Recognition of a Bacteroidota peptidase domain by a nanobody

A surface built from strands and loops asks a binder to do two things at once: cover nonpolar side chains and satisfy the polar groups that lie among them. The site considered here, on a Peptidase S24/S26A/S26B/S26C domain-containing protein from Bacteroidota, mixes leucines with histidines, amides and charged residues. The effects described come from structure prediction, so both the structures and the outcomes are computed and may differ from real binding.

The target sequence is: MLQLLSERENEMYEPLQQPGATSGFPSPAQDYTQKRLHISQLLITDPTNTHYFRARGEELNKFHIRDNNILIVDKSIRLYHGATVICHAEGTWMIREVLLHQQDVLLSDKQNNLINLRHTQTRYTLWGVITWTCHNLHK

The starting nanobody is: QVQLQESGGGLVQAGGSLRLSCVASGRSISDLYMVWFRQAPGKERKFVAAIAGRGTDYAESVKGRFTISRDNAKNTVHLQMNSLKPEDTAVYYCHSAPYGSRDTYWGKGTQVTVSS

Structure prediction before any mutation:
């Protein structure tokens, strides 16, 4: 099960770099602070089109997505062969790999399901490309 | 780097059967998806059948007549073609890519000719 997360996204983009007074001698801590990356700057290319989902269950292990993982989804990325996408059909969110072959678009769950979108009457919305999965090791 | 080699094509009478094979090297087919395409003279290349994991899909024109399968031990994908028709005449291509990869690989093709 996939749950869209949408509140407080702006707080994730706050920069970690701060303008700092220097003491005239760089210290290892000051050098580290000046080189510190804000994680959202590393992971998020287009904040306006970036959305987050929480994954539930173990059905997504073939995608290296575990229970309680946070998925970073970018709706601005153009589809490409081999992309992992979140898509929607008949009220259900699902994760698929996109396989592009000329005019054929195939969706695979890497297990038991493969569908060619040219052969189905079901309307799929390829909603966004998953760029990252975040797994919390601290419980 | 994946290399693909098709075999099993030939001349067959309408109503007959052929079994195509595609042997992959450089990677286990368990890490690949595999697709058969075909191209008739003067026509664009068209999808025939695909296998990914246990999932399969077929073009409507071959559904019920063709069966795609894989043999992981021989690193081979097969296309069993039954009840062949003259319109099945084409060069059949094996096509593959690793999961999650943007790179794709094609075989050189094998000719299937169905005479009436």
């Amino acid at each position: 099960m996939l749950q869209l997360l949408s509140e407080r996204e702006n707080e994730m983009y706050e920069p970690l770099q701060q303008p700092g007074a220097t003491s005239g001698f760089p210290s290892p801590a000051q050098d580290y602070t000046q080189k510190r990356l804000h994680i959202s700057q590393l992971l998020i290319t287009d904040p306006t089109n970036t959305h987050y989902f929480r994954a539930r269950g173990e059905e997504l292990n073939k995608f290296h997505i575990r229970d309680n993982n946070i998925l970073i989804v970018d709706k601005s990325i153009r589809l490409y062969h081999g992309a992992t996408v979140i898509c929607h059909a008949e009220g259900t969110w699902m994760i698929r790999e996109v396989l592009l072959h000329q005019q054929d678009v195939l969706l695979s769950d890497k297990q038991n399901n493969l569908i060619n979108l040219r052969h189905t009457q079901t309307r799929y919305t390829l909603w966004g490309v998953i760029t990252w999965t975040c797994h919390n090791l601290h419980k | 780097q994946v290399q693909l080699q098709e075999s099993g094509g030939g001349l067959v009478q309408a109503g007959g059967s052929l079994r195509l094979s595609c042997v992959a090297s450089g990677r286990s087919i368990s890490d690949l998806y595999m697709v058969w395409f075909r191209q008739a003279p003067g026509k664009e290349r068209k999808f025939v059948a695909a296998i990914a994991g246990r999932g399969t899909d077929y073009a409507e024109s071959v559904k019920g007549r063709f069966t795609i399968s894989r043999d992981n031990a021989k690193n081979t994908v097969h296309l069993q073609m039954n009840s062949l028709k003259p319109e099945d005449t084409a060069v059949y291509y094996c096509h593959s890519a690793p999961y999650g990869s943007r790179d794709t690989y094609w075989g050189k093709g094998t000719q299937v000719t169905v005479s009436s």

Residues are numbered sequentially along each chain, not by an antibody scheme. The binder's Y33, in CDR1, lies against target H81, L99 and H101. CDR2 follows the target from Q111 to H119, while CDR3 reaches Y80, E97, H101 and K110. From the binder's framework, F37 meets target H101, and F47 meets D104, L106 and H119. Each variant is made from, and compared with, the best design so far, called the reference. Mutations are always in the binder.

The mutation R54W, in CDR2, is predicted to impair binding. R54 rests against target N112 and forms a main-chain hydrogen bond with Q111, whereas the tryptophan variant cannot be placed reliably. A rigid indole may be a poor fit beside this polar loop.

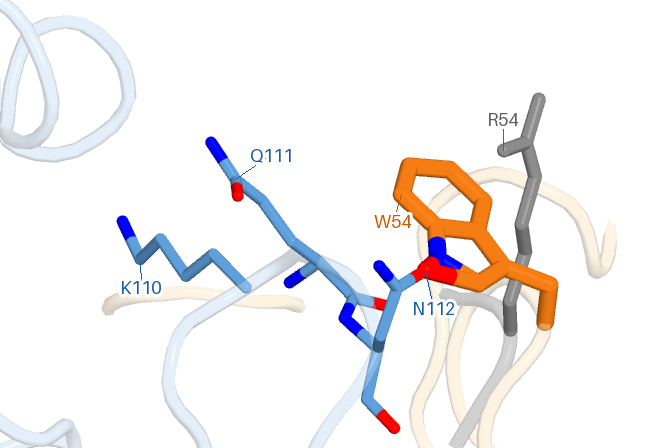
R54W beside target K110, Q111 and N112, with the old side chain gray, the new one orange and target residues blue. These views use one predicted model apiece and draw its polar contacts as dashes; the description keeps to bonds found in a majority of the models.

With G55P, the modelled interaction gets weaker. G55, also in CDR2, only grazes target residues Q111 to L114, and the proline variant has no dependable binding geometry. Proline restricts the backbone and removes its amide hydrogen, either of which could disturb a turn built around glycine.

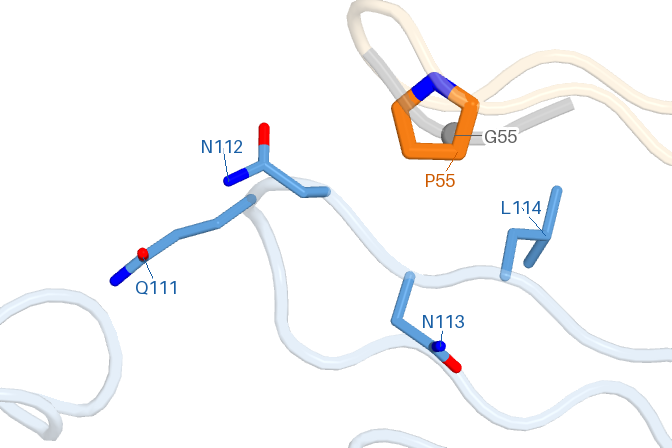
G55P with target Q111, N112, N113 and L114.

R102L, in CDR3, reduces predicted binding. The arginine lies against target Y80, and with leucine the complex becomes uncertain. Leucine is shorter and lacks the flat, charged group that can pair favorably with an aromatic ring.

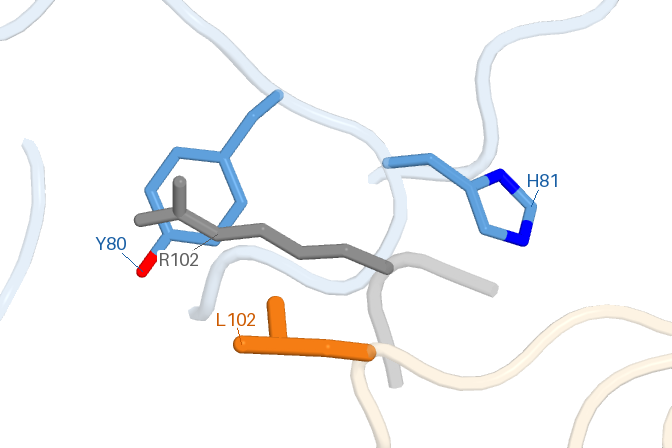
R102L near target Y80 and H81.

For Y33I+R102L, the modelled interface deteriorates. Isoleucine cannot reproduce the hydrogen bond from Y33 to target H101, and offers no ring to lay against H81 and L99. No trustworthy pose emerges, but since R102L is unfavorable alone, the effect of Y33I cannot be separated.

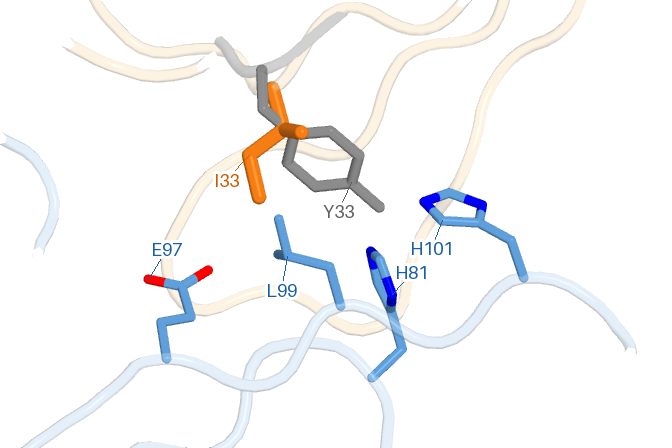
Y33I, laid onto the earlier design's pose, with target H81, E97, L99 and H101.

G55H is predicted to impair binding. It puts a ring where the glycine skims the target's Q111 to L114 stretch, and the binder's position becomes uncertain. Histidine keeps the amide hydrogen that proline lacks, so limited room or a need for glycine's flexibility better explains both results.

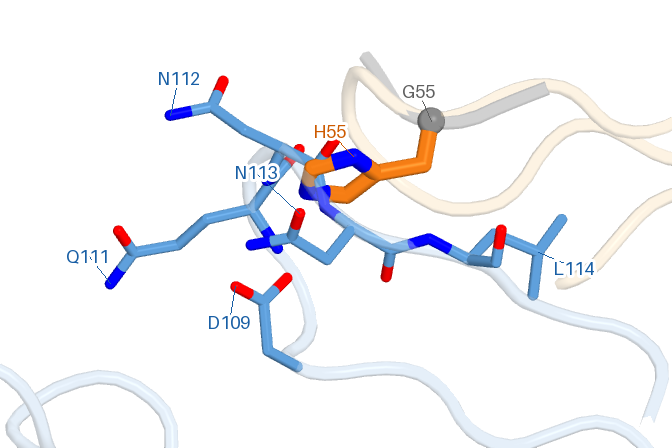
G55H, overlaid on the earlier pose, with target D109, Q111, N112, N113 and L114.

Predicted binding is reduced by G100T, in CDR3. The backbone of G100 forms a hydrogen bond with target E97, and the threonine variant finds no convincing arrangement. A branched side chain may prevent the main chain from approaching the glutamate so closely.

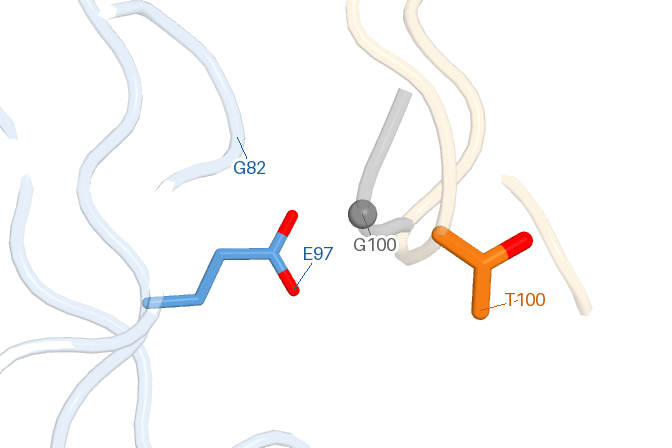
G100T, superimposed on the earlier pose, with target G82 and E97.

At the neighboring position, Y99N weakens the modelled interaction. The binder's tyrosine lies against target E97 and K110, whose long side chains offer methylene groups for a ring to cover. Asparagine probably has too little reach and surface to do the same, and the variant's pose is unresolved.

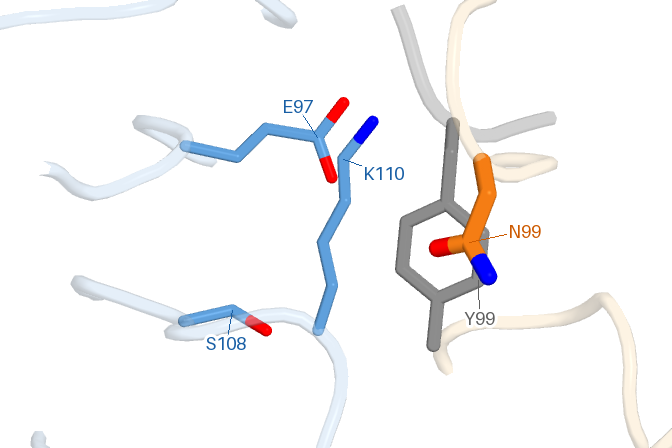
Y99N with target E97, S108 and K110.

The pair R54K+S101L is predicted to impair binding. Lysine keeps the charge of R54 beside target N112, while leucine enlarges a CDR3 residue that only brushes H81 and G82. The complex cannot be modelled with confidence, and either mutation could be responsible.

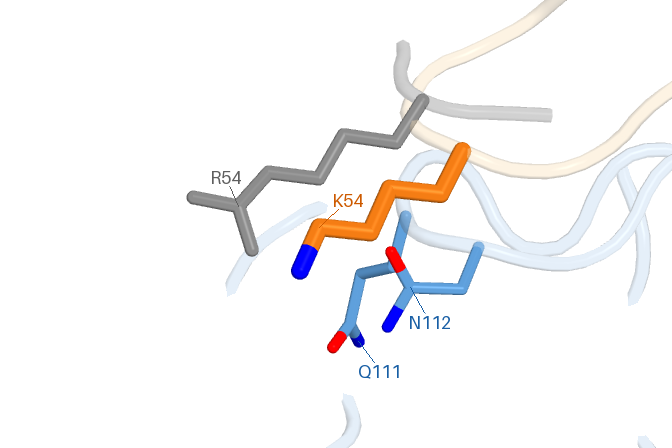
R54K beside target Q111 and N112.

With D57V, in CDR2, the modelled interface improves. The aspartate touches target N116 and forms a hydrogen bond with H119. Valine gives up that bond, keeps the N116 contact and also lies against L114 and I115. Covering this largely nonpolar stretch of strand appears to be worth more than the polar link, and removing the charge may make burial easier. This variant becomes the reference.

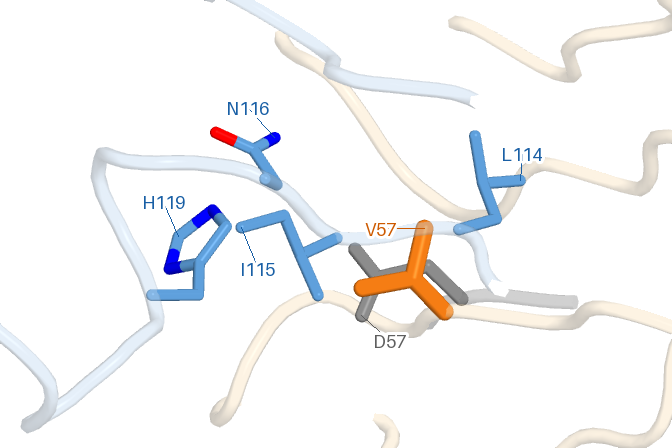
D57V with target L114, I115, N116 and H119.

V35R, in CDR1, greatly reduces predicted binding. V35 makes only marginal contact with target L106, and the arginine variant has no reliable pose. A long, charged side chain is probably hard to accommodate beside this leucine.

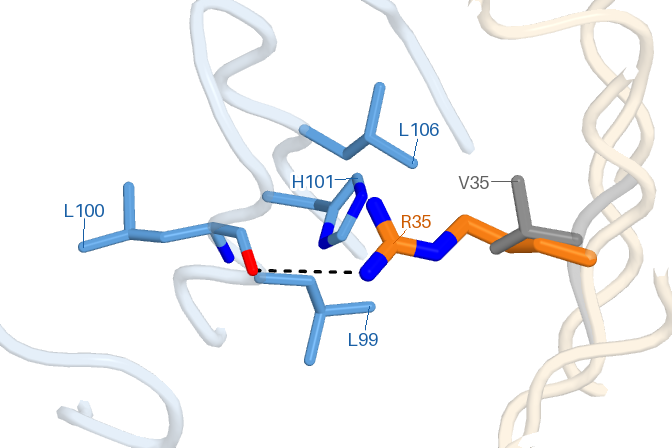
V35R among target L99, L100, H101 and L106.

The mutation V35Y makes the modelled interaction weaker. The tyrosine reaches target H101, binder Y33 gains hydrogen bonds to E97 and S108, and V57 meets L106. However, the binder loses the contacts of F47 with H119 and A52 with L114, along with the main-chain bond from R54 to Q111. Together with the arginine result, this suggests that bulk at position 35 disturbs the fit elsewhere, even when it adds contacts of its own.

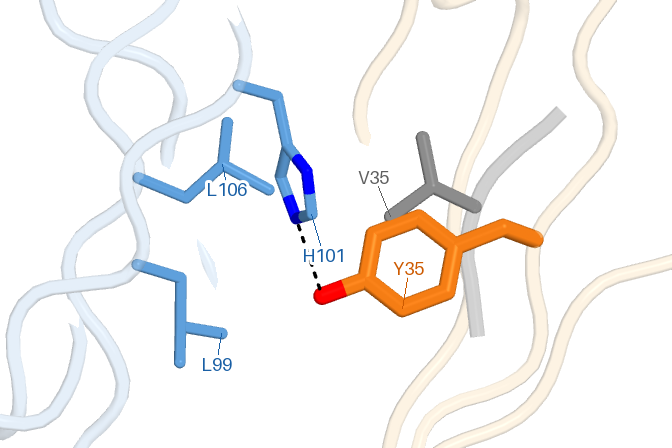
V35Y with target L99, H101 and L106.

R102K is predicted to impair binding. Lysine retains both the positive charge and the contact with target Y80, so the contacts do not explain the difference. A preference for arginine's flat guanidinium group would fit the leucine result as well.

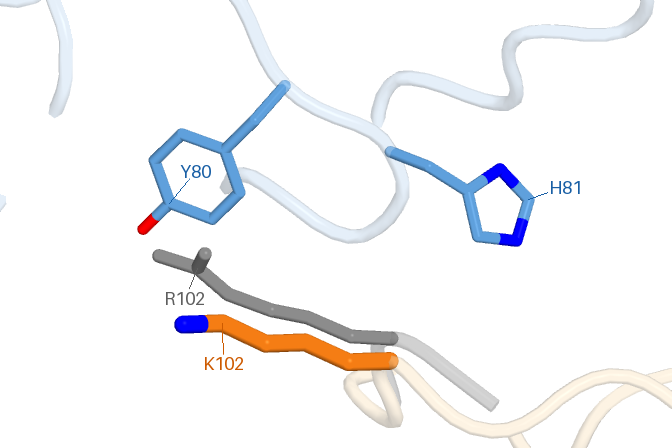
R102K near target Y80 and H81.

Under G55K, the modelled interface deteriorates. The glycine lightly touches target Q111, N112 and L114, but the lysine finds no lasting partner and the binder shifts. Binder A52 leaves L114, and R54 loses both its main-chain bond to Q111 and its contact with N112. A side chain here thus seems to dislodge the surrounding part of CDR2.

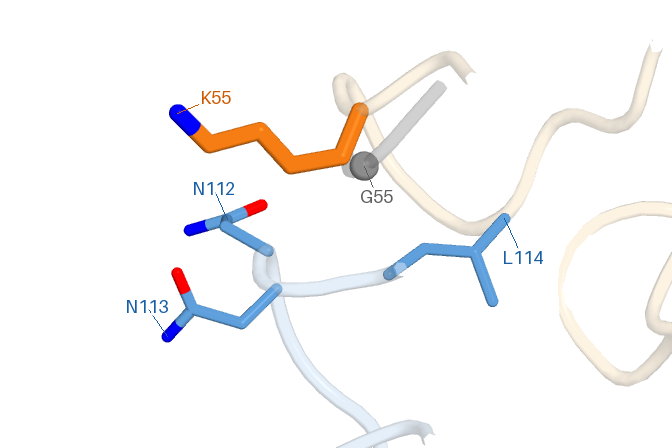
G55K with target N112, N113 and L114.

G55M makes the modelled interaction much weaker. The light contacts of the glycine give way to a complex with no well-defined pose. Since methionine is flexible and uncharged, the shared difficulty at this position is probably the loss of glycine itself.

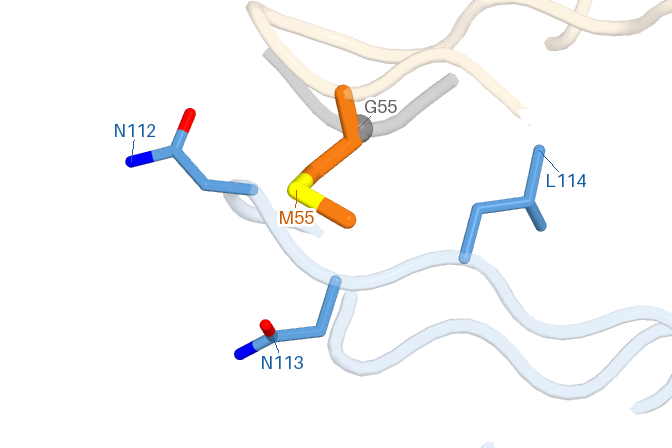
G55M beside target N112, N113 and L114.

Predicted binding falls sharply with A52P. The alanine, in CDR2, sits against target L114, and the proline variant cannot be positioned with confidence. Although proline is also nonpolar, its ring may distort the backbone leading into the turn.

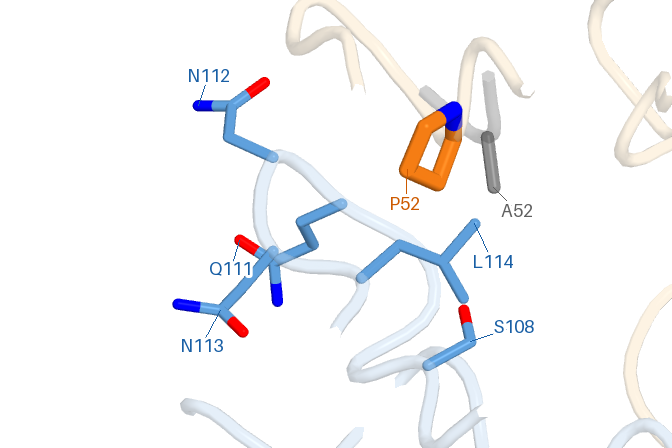
A52P with target S108, Q111, N112, N113 and L114.

For I51Y+R102Y, the modelled interface deteriorates severely. One tyrosine replaces a CDR2 residue that scarcely reaches target L114, and the other replaces the arginine against Y80. No credible pose remains. Crowding within CDR2 and loss of the arginine are both plausible causes, and this variant cannot distinguish them.

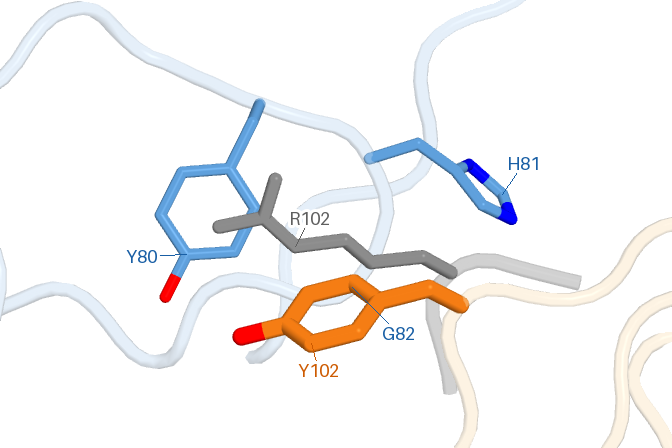
R102Y, laid onto the earlier design's pose, with target Y80, H81 and G82.

R54N+T56L, both in CDR2, is predicted to improve binding. N54 keeps the main-chain bond to target Q111 and the contact with N112, and adds a hydrogen bond to N112. L56, like the threonine before it, only grazes L114. Elsewhere, binder Y33 gains a hydrogen bond to E97, while Y99 loses contact with that residue. A compact amide plausibly suits this amide-rich loop, but neither mutation is tested alone, so the gain belongs to the pair. Both are carried into the new reference.

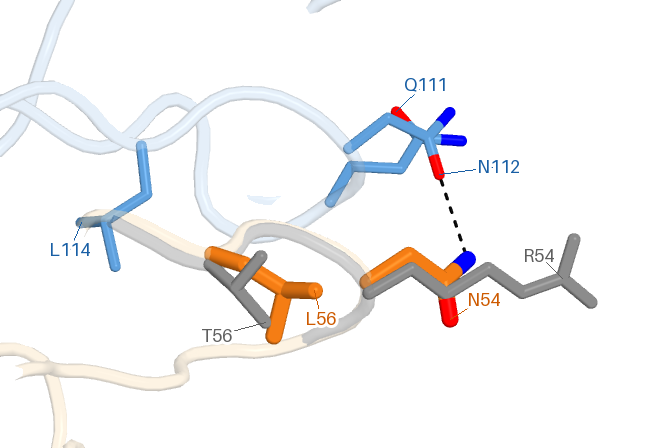
R54N+T56L with target Q111, N112 and L114.

With Y33W, the modelled interaction gets stronger. In the reference, Y33 forms a hydrogen bond with target E97 and lies against E97, L99 and S108. Tryptophan preserves these interactions and extends to V98, L106, L107 and L114. The indole seems well suited because it combines a hydrogen-bond donor with a broad face that can cover the nonpolar strands. In addition, binder G55 gains a main-chain bond to Q111, and Y99 regains contact with E97 and K110. The mutation is kept.

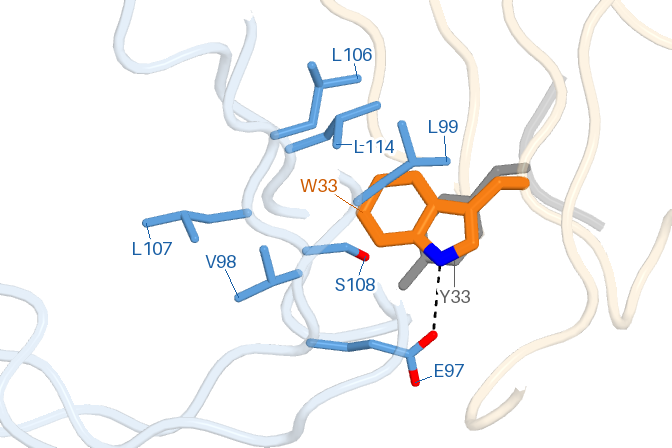
Y33W with target E97, V98, L99, L106, L107, S108 and L114.

The best design overall carries Y33W+R54N+T56L+D57V. Its interface is modelled with confidence, and its predicted binding is greatly improved over the start.

Its sequence is: QVQLQESGGGLVQAGGSLRLSCVASGRSISDLWMVWFRQAPGKERKFVAAIAGNGLVYAESVKGRFTISRDNAKNTVHLQMNSLKPEDTAVYYCHSAPYGSRDTYWGKGTQVTVSS

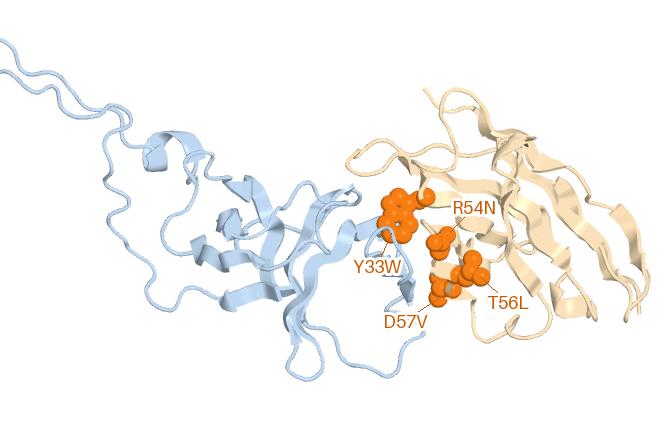
The final complex, with the target pale blue, the binder pale orange and the side chains that differ from the start as orange spheres.

For this target, the predictions favor nonpolar coverage of the strands, flanked by hydrogen bonds. Binder position 33 is best served by tryptophan, which spans the patch around target L99, L106 and L114 while bonding to E97. Small nonpolar residues, A52 and V57, cover target L114, with the valine also reaching I115. The target's Q111 and N112 are met by the CDR2 backbone and by a compact polar side chain, N54, favored in combination with L56.

In CDR3, the predictions favor an aromatic Y99 against target E97 and K110, glycine at position 100 for the backbone bond to E97, and arginine at position 102 against Y80. The final interface also sets binder H95 against target L99, T104 against H81, F37 and W106 against H101, and F47 against D104, L106 and H119, although no variant tests these positions.

The changes to avoid, by the same predictions, are replacing G55 or G100, proline at position 52, tryptophan at 54, large side chains at 35, and shortening or otherwise replacing Y99 and R102 with the residues tried here. A light contact is no guarantee of free space: V35 and G55 hardly touch the target at the outset, yet every substitution tried at either position weakens the modelled interaction.